The target is an aspartate kinase from Flavobacteriales. The site is a stretch of helix and the loop that follows it, with a nearby strand at the edge. The binder is a 115-residue nanobody. All structures and binding effects here are computational predictions, and no experimental measurements are used.

Target sequence: MDQKTITLNKGEYVFCSIKDINDINMIDIVSSFKESEGYSIIISKEEAIKNSLHFYFVSAWITLEINSSLDSIGLTSAFSKELTEAGISCNVLAGYHHDHIFVPYHKKAKAMKILGDLFTSKK

Starting nanobody: EVQLVESGGGLVQAGESLRLSCAASGSTSDINVMGWYRQPPGKQREGVAAIDSDGSTWYAESVKGRFAISKANAKNTVYLQMNSLRPEDTAVYYCKVATPRGPYWGQGTQVTVSS

Modelled complex:
């Protein structure tokens, strides 16, 4: 029985900047982060188009199912290094329960293979 | 600074078709989403259709299969083909574009569908 260690979430996701967080229904926002320019949000591409939000990067959302500690050292470095060496940009979001990785949508299959190999013990 | 000029509204009978156009001018090179909204009488403004620079589209459920959004890249113009119009499609229709500097709105064009 295989233990799931990474999940490719369905759909396309984009990063947008909005001035007022109340302009978008909170249930549709995957993540928000307050910046001096407004709120950086992650939202599905479908919702961004529906709300006519500007975006320039279409990503796939990958969840690391292994438990992570906000204090942990080295985990982010390890997967970021592997993706970088494969020419895949990587945006990391540290959640309370899991780390999440956003990669270019067209590279999602390659990213899943790299991360799968990294986190899978074969010995 | 983007200026939007809408056209193509008017009075039509139920079952007829109408084509709206919205031409964007000014700083248009970074527009990546163009769309249509409508405000029915006495109701809040609602999204109708949108299209991004890659041609991906979104439609409200109430218009799927009847309305088609398209764009002319060389002219920075978005169109809304409205077929099989119904009295409930009566509204002021607004064009909206998304840029890194924020959204820009058109002035609106009236569409009235009589039975």
């Amino acid at each position: 029985m295989d233990q799931k260690t990474i999940t490719l979430n369905k759909g396309e996701y984009v990063f947008c900047s909005i001035k007022d967080i109340n302009d978008i229904n909170m249930i549709d926002i995957v993540s928000s982060f307050k910046e001096s320019e407004g709120y950086s949000i992650i939202i599905s591409k479908e919702e961004a188009i529906k709300n006519s939000l500007h975006f320039y990067f279409v990503s796939a959302w990958i969840t690391l199912e292994i438990n992570s500690s906000l204090d942990s050292i080295g985990l982010t470095s390890a997967f970021s290094k592997e993706l970088t060496e494969a020419g895949i940009s990587c945006n990391v979001l540290a959640g309370y329960h899991h780390d999440h990785i956003f990669v270019p949508y067209h590279k999602k299959a390659k990213a899943m293979k790299i991360l799968g190999d990294l986190f899978t013990s074969k010995k | 600074e983007v200026q939007l000029v809408e056209s193509g509204g008017g009075l039509v009978q139920a079952g007829e078709s109408l084509r709206l156009s919205c031409a964007a001018s000014g700083s248009t090179s970074d527009i990546n989403v163009m769309g249509w909204y409508r405000q029915p009488p006495g109701k809040q403004r609602e999204g109708v259709a949108a299209i991004d620079s890659d041609g991906s589209t979104w439609y409200a459920e109430s218009v799927k299969g009847r309305f088609a959004i398209s764009k002319a890249n060389a002219k920075n113009t978005v169109y809304l083909q409205m077929n099989s119009l119904r009295p409930e499609d009566t509204a002021v229709y607004y064009c909206k574009v998304a840029t890194p500097r924020g959204p820009y709105w058109g002035q609106g064009t009236q569409v009235t569908v009589s039975s």

Numbering runs sequentially along each chain and follows no antibody scheme. On the target, the helix presents K45, E46, I49, K50 and N51, the loop runs from S52 to Y56, and the strand contributes E12. At the start, the nanobody's CDR2 lies against the helix, CDR3 meets the loop, and CDR1 reaches both. Each design makes substitutions in the template, meaning the best binder so far, and is compared with it.

## Design 1

For I51F, W58D and P100A, the model expects binding to fall. In the template, binder W58 in CDR2 packs against target K50, P100 in CDR3 rests on target H54, and I51 only grazes target I49. The variant has no reliable pose. Removing two packing rings may be responsible, but the three effects cannot be separated.

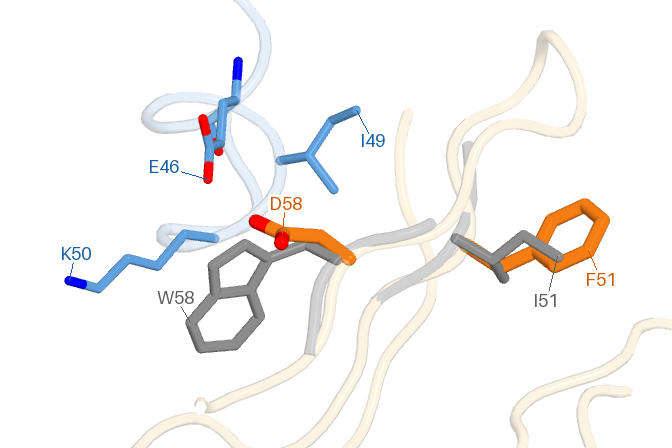
W58D and I51F are overlaid on the template pose near target E46, I49 and K50, with old side chains gray, new ones orange and target residues blue. Only one of the repeated predictions is pictured each time, with dashes for its possible hydrogen bonds; a bond that most other predictions lack is treated as absent in the text.

## Design 2

Following N32Y, A50I and A98E, the binder is predicted to bind more weakly. Binder N32 in CDR1 hydrogen-bonds to target H54 and the F55 backbone, while A50 sits against target I49 and A98 against target L53 and H54. All three replacements are larger, so crowding could explain why the model cannot place the variant with confidence.

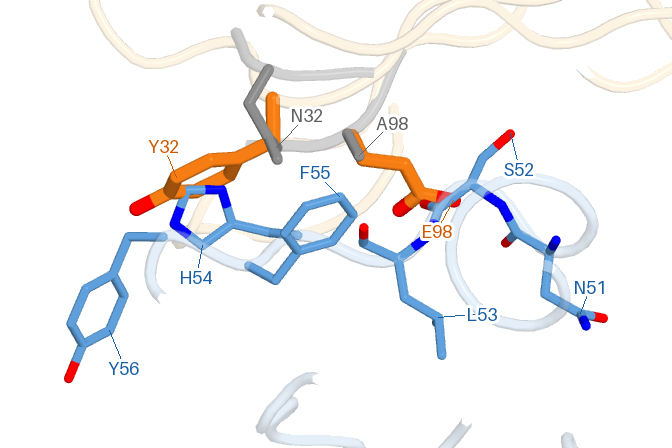
N32Y and A98E are overlaid on the template pose beside target N51 through Y56.

## Design 3

V33R, T99I and P100I render the binder less potent in the prediction, with no dependable pose. Binder V33 in CDR1 packs against target I49 and S52, where a long, charged arginine may fit poorly. The CDR3 substitutions could also contribute, since P100 leans on target H54 and T99 brushes it.

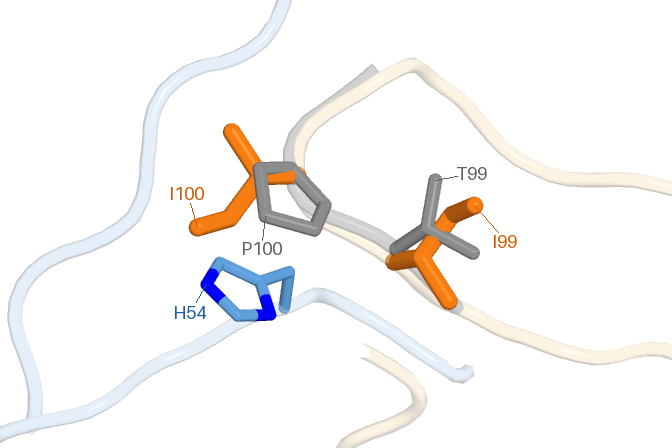
P100I and T99I are overlaid on the template pose near target H54.

## Design 4

The computed effect of I51V, S56A and A98T on binding is detrimental. Binder I51 and S56 in CDR2 hardly reach the target helix, whereas A98 lies directly against target L53 and H54. A branched threonine may be too bulky there, though this is an inference from a mixed design whose pose is uncertain.

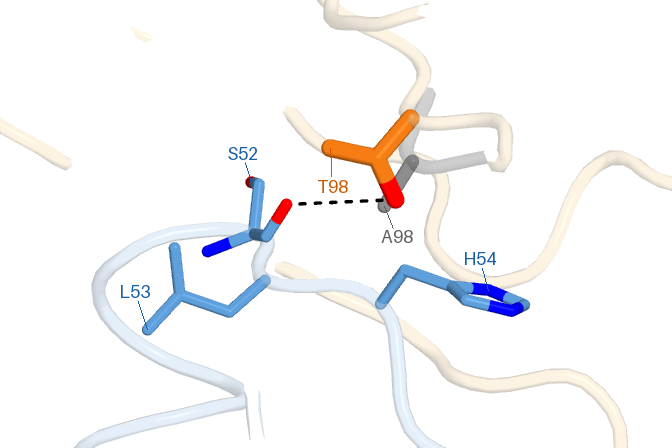
A98T is shown with target S52, L53 and H54.

## Design 5

Here I51Y, S56R and T99A are examined, and predicted binding is diminished. The model finds no convincing pose, although all three original residues touch the target only lightly. Those contacts do not explain the loss. Arginine at binder position 56 might repel nearby target K45, or tyrosine at 51 might disturb CDR2.

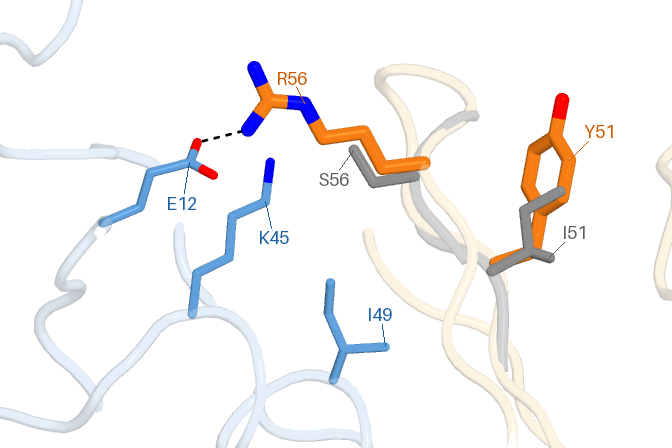
S56R and I51Y are shown with target E12, K45 and I49.

## Design 6

W58Y is evaluated alone, and the result is a looser predicted binder than the template. Tryptophan offers a broad face to target K50, whose side chain is hydrocarbon for most of its length. Tyrosine is also aromatic, yet the pose is no longer secure. This suggests that the size or shape of the indole matters.

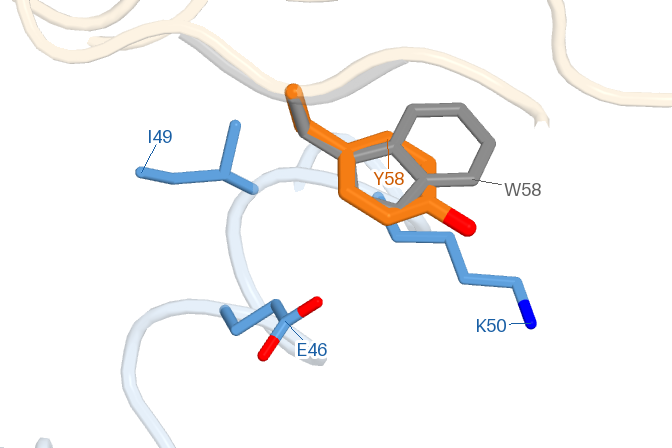
W58Y is overlaid on the template pose near target E46, I49 and K50.

## Design 7

For V33L, the model expects binding to fall. Leucine keeps the hydrophobic character of the valine that meets target I49 and S52, but it is longer and branches farther from the backbone. That modest change alone leaves the placement uncertain, which points to a tight shape requirement at binder position 33.

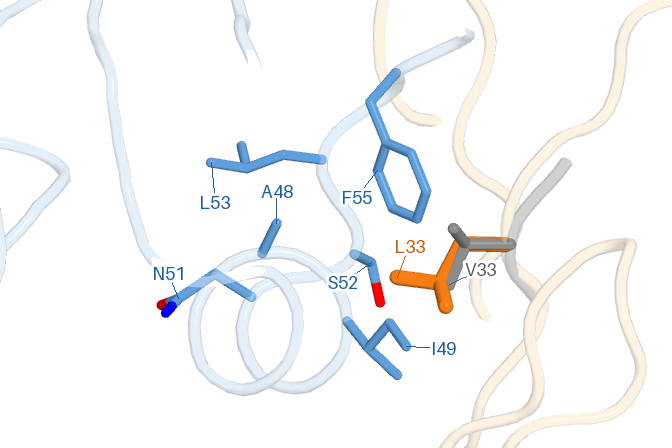
V33L is overlaid on the template pose among target A48, I49, N51, S52, L53 and F55.

## Design 8

Following W58S, modelled binding is weaker, and no trustworthy pose emerges. Serine is too short to replace the surface that tryptophan lays against target K50. Together with W58Y, this supports keeping the full tryptophan side chain.

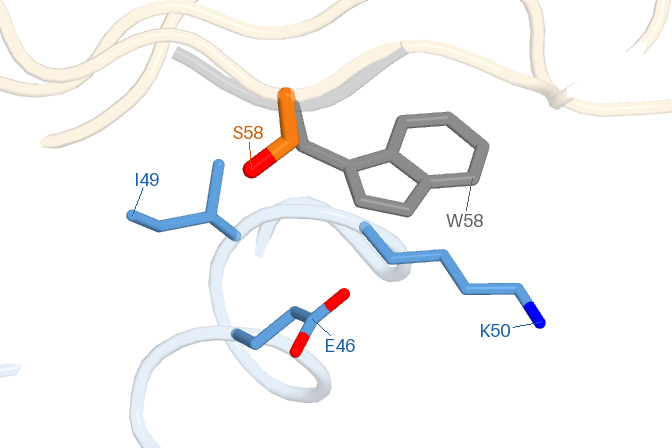
W58S is overlaid on the template pose beside target E46, I49 and K50.

## Design 9

N32L, D54S and A98G render the binder less potent at binding, by the model's estimate. Leucine lacks the amide with which binder N32 can hydrogen-bond to the target loop. Glycine removes the methyl that meets target L53 and H54, while binder D54 in CDR2 has no persistent contact to lose. With the pose unresolved, no single substitution can be blamed.

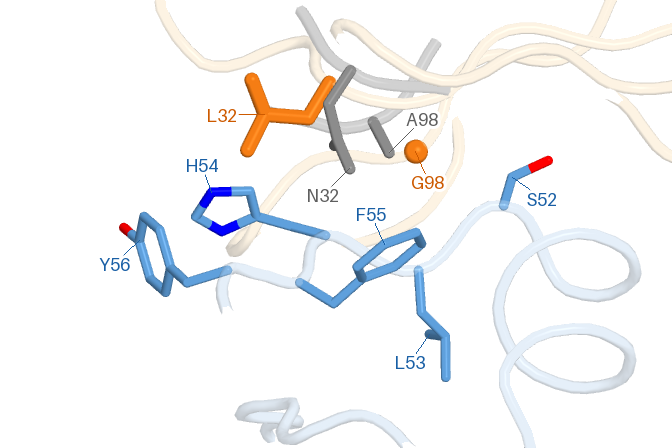
N32L and A98G are shown with target S52 through Y56.

## Design 10

The predicted effect of D30G, V33I and I51A is detrimental, and the complex is not confidently modelled. Binder D30 and I51 only skim target H54 and I49, respectively. V33I adds a carbon against target I49 and S52, so the result agrees with the limited room inferred from V33L, although the other substitutions may contribute.

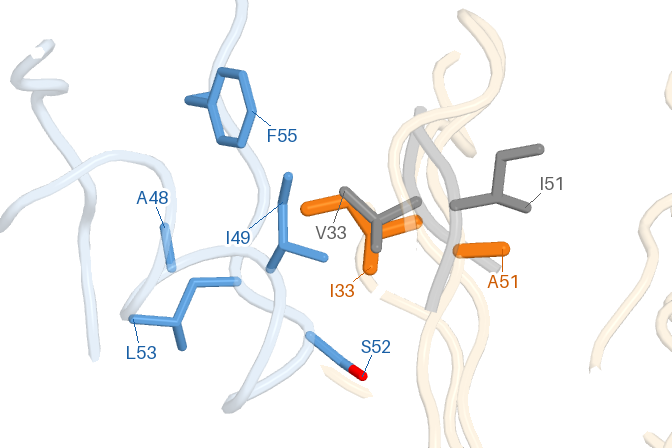
V33I and I51A are shown with target A48, I49, S52, L53 and F55.

## Design 11

Here D30I, N32Q and S56D are examined, and predicted binding is essentially unaffected. Binder Q32 preserves the hydrogen bonds to target H54 and the F55 backbone and adds packing on F55. Binder D56 forms a salt bridge with target K45, while I30 loses the faint touch on target H54. The added contacts bring no clear net gain, and the template stays.

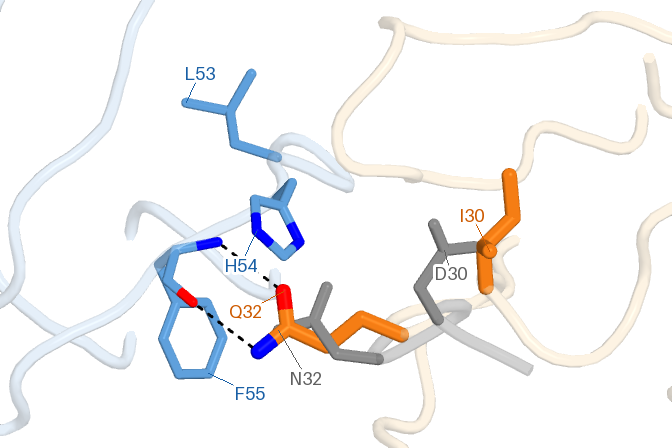
N32Q and D30I are shown with target L53, H54 and F55.

## Design 12

N32G, S56R and A98K are evaluated together, giving a looser predicted binder with no settled pose. Glycine removes the side chain that meets target H54, arginine brings positive charge near target K45, and lysine puts a long chain where alanine fits against target L53 and H54. Any of these could be costly.

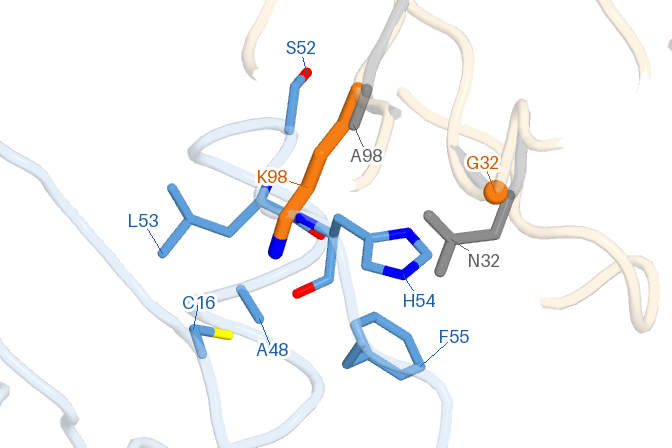
A98K and N32G are overlaid on the template pose near target C16, A48 and S52 through F55.

## Design 13

For D52S, the model expects binding to rise. Binder D52 in CDR2 makes a salt bridge with target K45 and packs on target I49, and serine keeps only the packing. The contacts alone do not explain the gain. Possibly, holding a carboxylate against hydrophobic I49 costs more in lost hydration than the salt bridge returns. This design becomes the template.

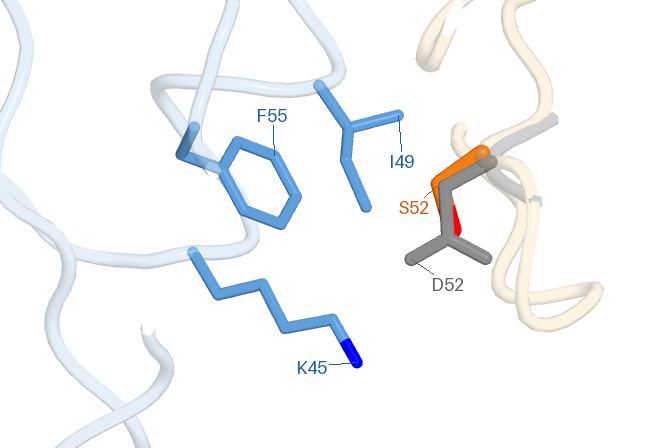
D52S is shown with target K45, I49 and F55.

## Design 14

Following V33T, A98G and P100R, the binder is predicted to bind more strongly. Threonine is close to valine in shape, and its hydroxyl suits exposed backbone: binder T33 hydrogen-bonds to the main chain of target S52 and L53. It packs on target S52, L53 and F55, giving up I49. Binder G98 only brushes the loop, and R100 takes over the packing on target H54.

Elsewhere, binder framework Y37 gains a hydrogen bond to the target S52 backbone, while binder N32 loses its hydrogen bond to target H54. The loop may be seating differently, but credit belongs to the set. All three substitutions are carried forward, including A98G, which fared poorly with other partners in design 9.

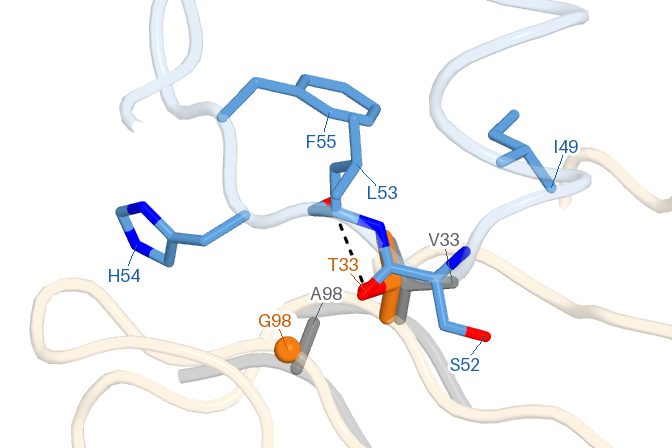
V33T and A98G are shown with target I49 and S52 through F55.

## Design 15

T33Y, S52G and R100H render the binder far less potent in the prediction. Tyrosine puts a large ring where binder T33 fits closely against the target loop, the likeliest problem given V33L. The other substitutions remove the serine side chain that meets target I49 and alter the partner of target H54. No credible pose remains to distinguish these effects.

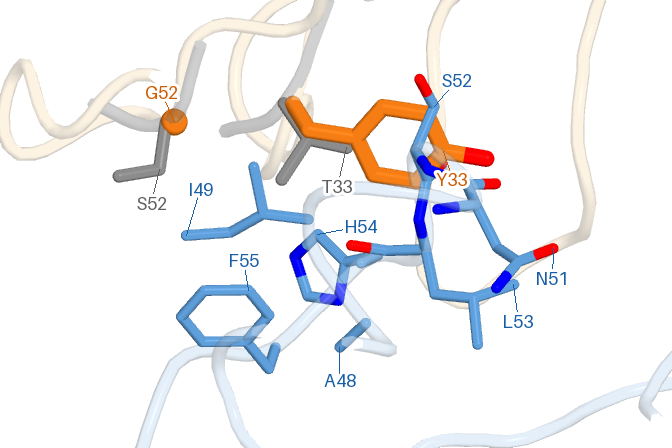
T33Y and S52G are overlaid on the template pose near target A48, I49 and N51 through F55.

## Design 16

The computed effect of S53D and S56D on binding is favorable. In this template, binder S56 hydrogen-bonds to target K45, and aspartate turns that contact into a salt bridge despite lying near the like charge of target E12. Binder position 53 in CDR2 has no lasting contact before or after, and binder S52 gains packing on target F55. Extra negative charge near K45 plausibly helps, though S56D was part of a neutral set in design 11. Both substitutions enter the template.

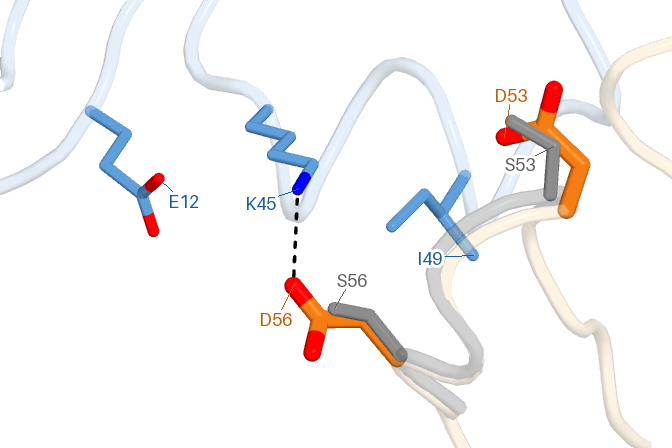
S56D and S53D are shown with target E12, K45 and I49.

## Design 17

Here T33E, I51V and D54E are examined, and predicted binding is greatly diminished, with no reliable placement. Glutamate brings length and charge to the snug position against target S52, L53 and F55. Binder D54 now forms a salt bridge with target K45, which a longer acid might disturb. Binder I51 has only marginal contact with target I49, but its share of the loss is unknown.

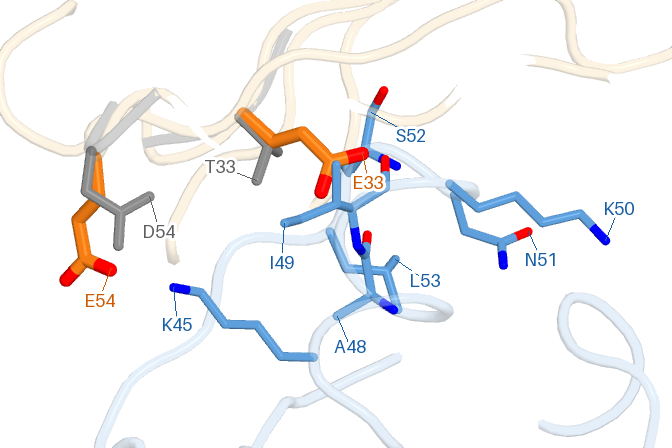
T33E and D54E are overlaid on the template pose near target K45 and A48 through L53.

## Design 18

T33V, S52H and T99S are evaluated together, and the result is a tighter predicted binder than the template. Restored binder V33 packs on target S52 and L53, without threonine's hydrogen bonds or its contact with F55. Binder H52 meets target I49 and F55 as serine did, and S99 still just grazes target H54. The contacts do not readily explain the gain, though a histidine ring may cover the hydrophobic pair more fully. This design becomes the template.

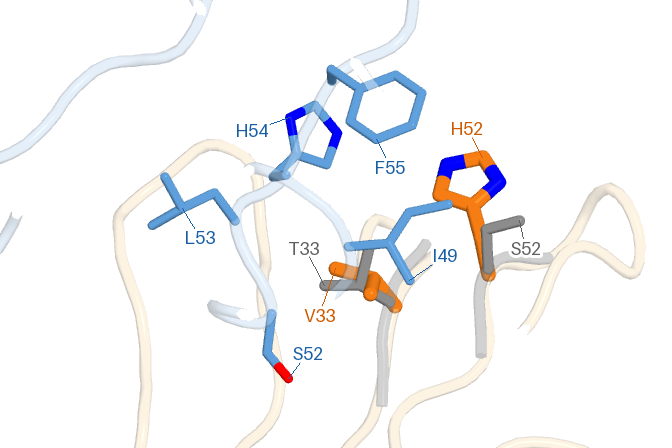
T33V and S52H are shown with target I49 and S52 through F55.

## Design 19

For D30N, the model expects binding to hold about level. Aspartate and asparagine at this CDR1 position both make only glancing contact with target H54, so the charge appears to matter little. The template keeps D30.

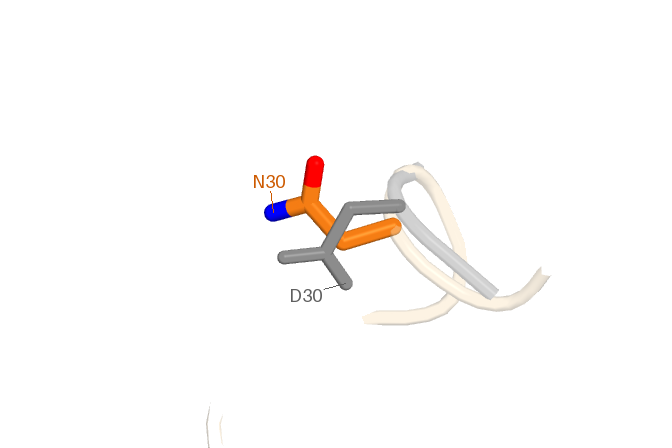
D30N is shown with no target residue close enough to be drawn.

## What the predictions favor

Design 18 is the best overall, with a confidently modelled interface and far better predicted binding than the start. Its net substitutions are D52H, S53D, S56D, A98G, T99S and P100R.

Final nanobody: EVQLVESGGGLVQAGESLRLSCAASGSTSDINVMGWYRQPPGKQREGVAAIHDDGDTWYAESVKGRFAISKANAKNTVYLQMNSLRPEDTAVYYCKVGSRRGPYWGQGTQVTVSS

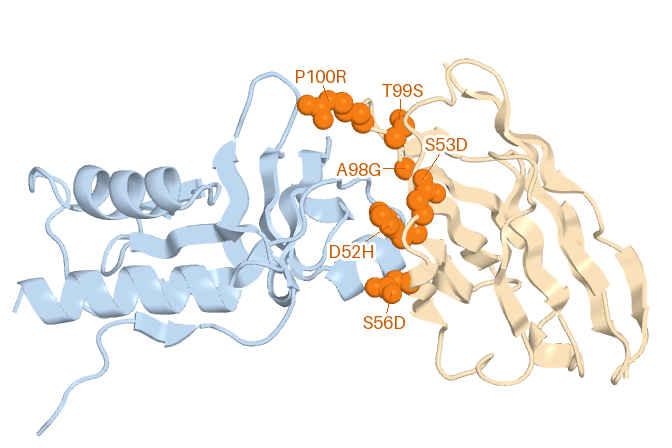
The final complex shows the target in pale blue and the binder in pale orange, with side chains that differ from the start as orange spheres.

Along the target helix, the predictions favor tryptophan at binder position 58 against K50, with neither tyrosine nor serine an adequate substitute. Target I49 is covered by binder A50 and by position 52, where an uncharged residue does better than aspartate and the best design has histidine, which also reaches target F55. Target K45 is served by aspartates at binder positions 54 and 56. Every design with arginine at 56 or a replacement for I51 fares worse, though always with other substitutions present.

Along the target loop, the predictions favor a compact, branched valine or threonine at binder position 33 and an amide at 32 to meet target H54 and the F55 backbone. Alanine or glycine suits position 98, and proline or arginine at 100 packs on target H54. Binder G35, Y37 and K96, never varied here, supply hydrogen bonds to the target stretch from K50 to S52. The clearest things to avoid are shrinking W58 and enlarging V33, with added bulk at 98 also suspect.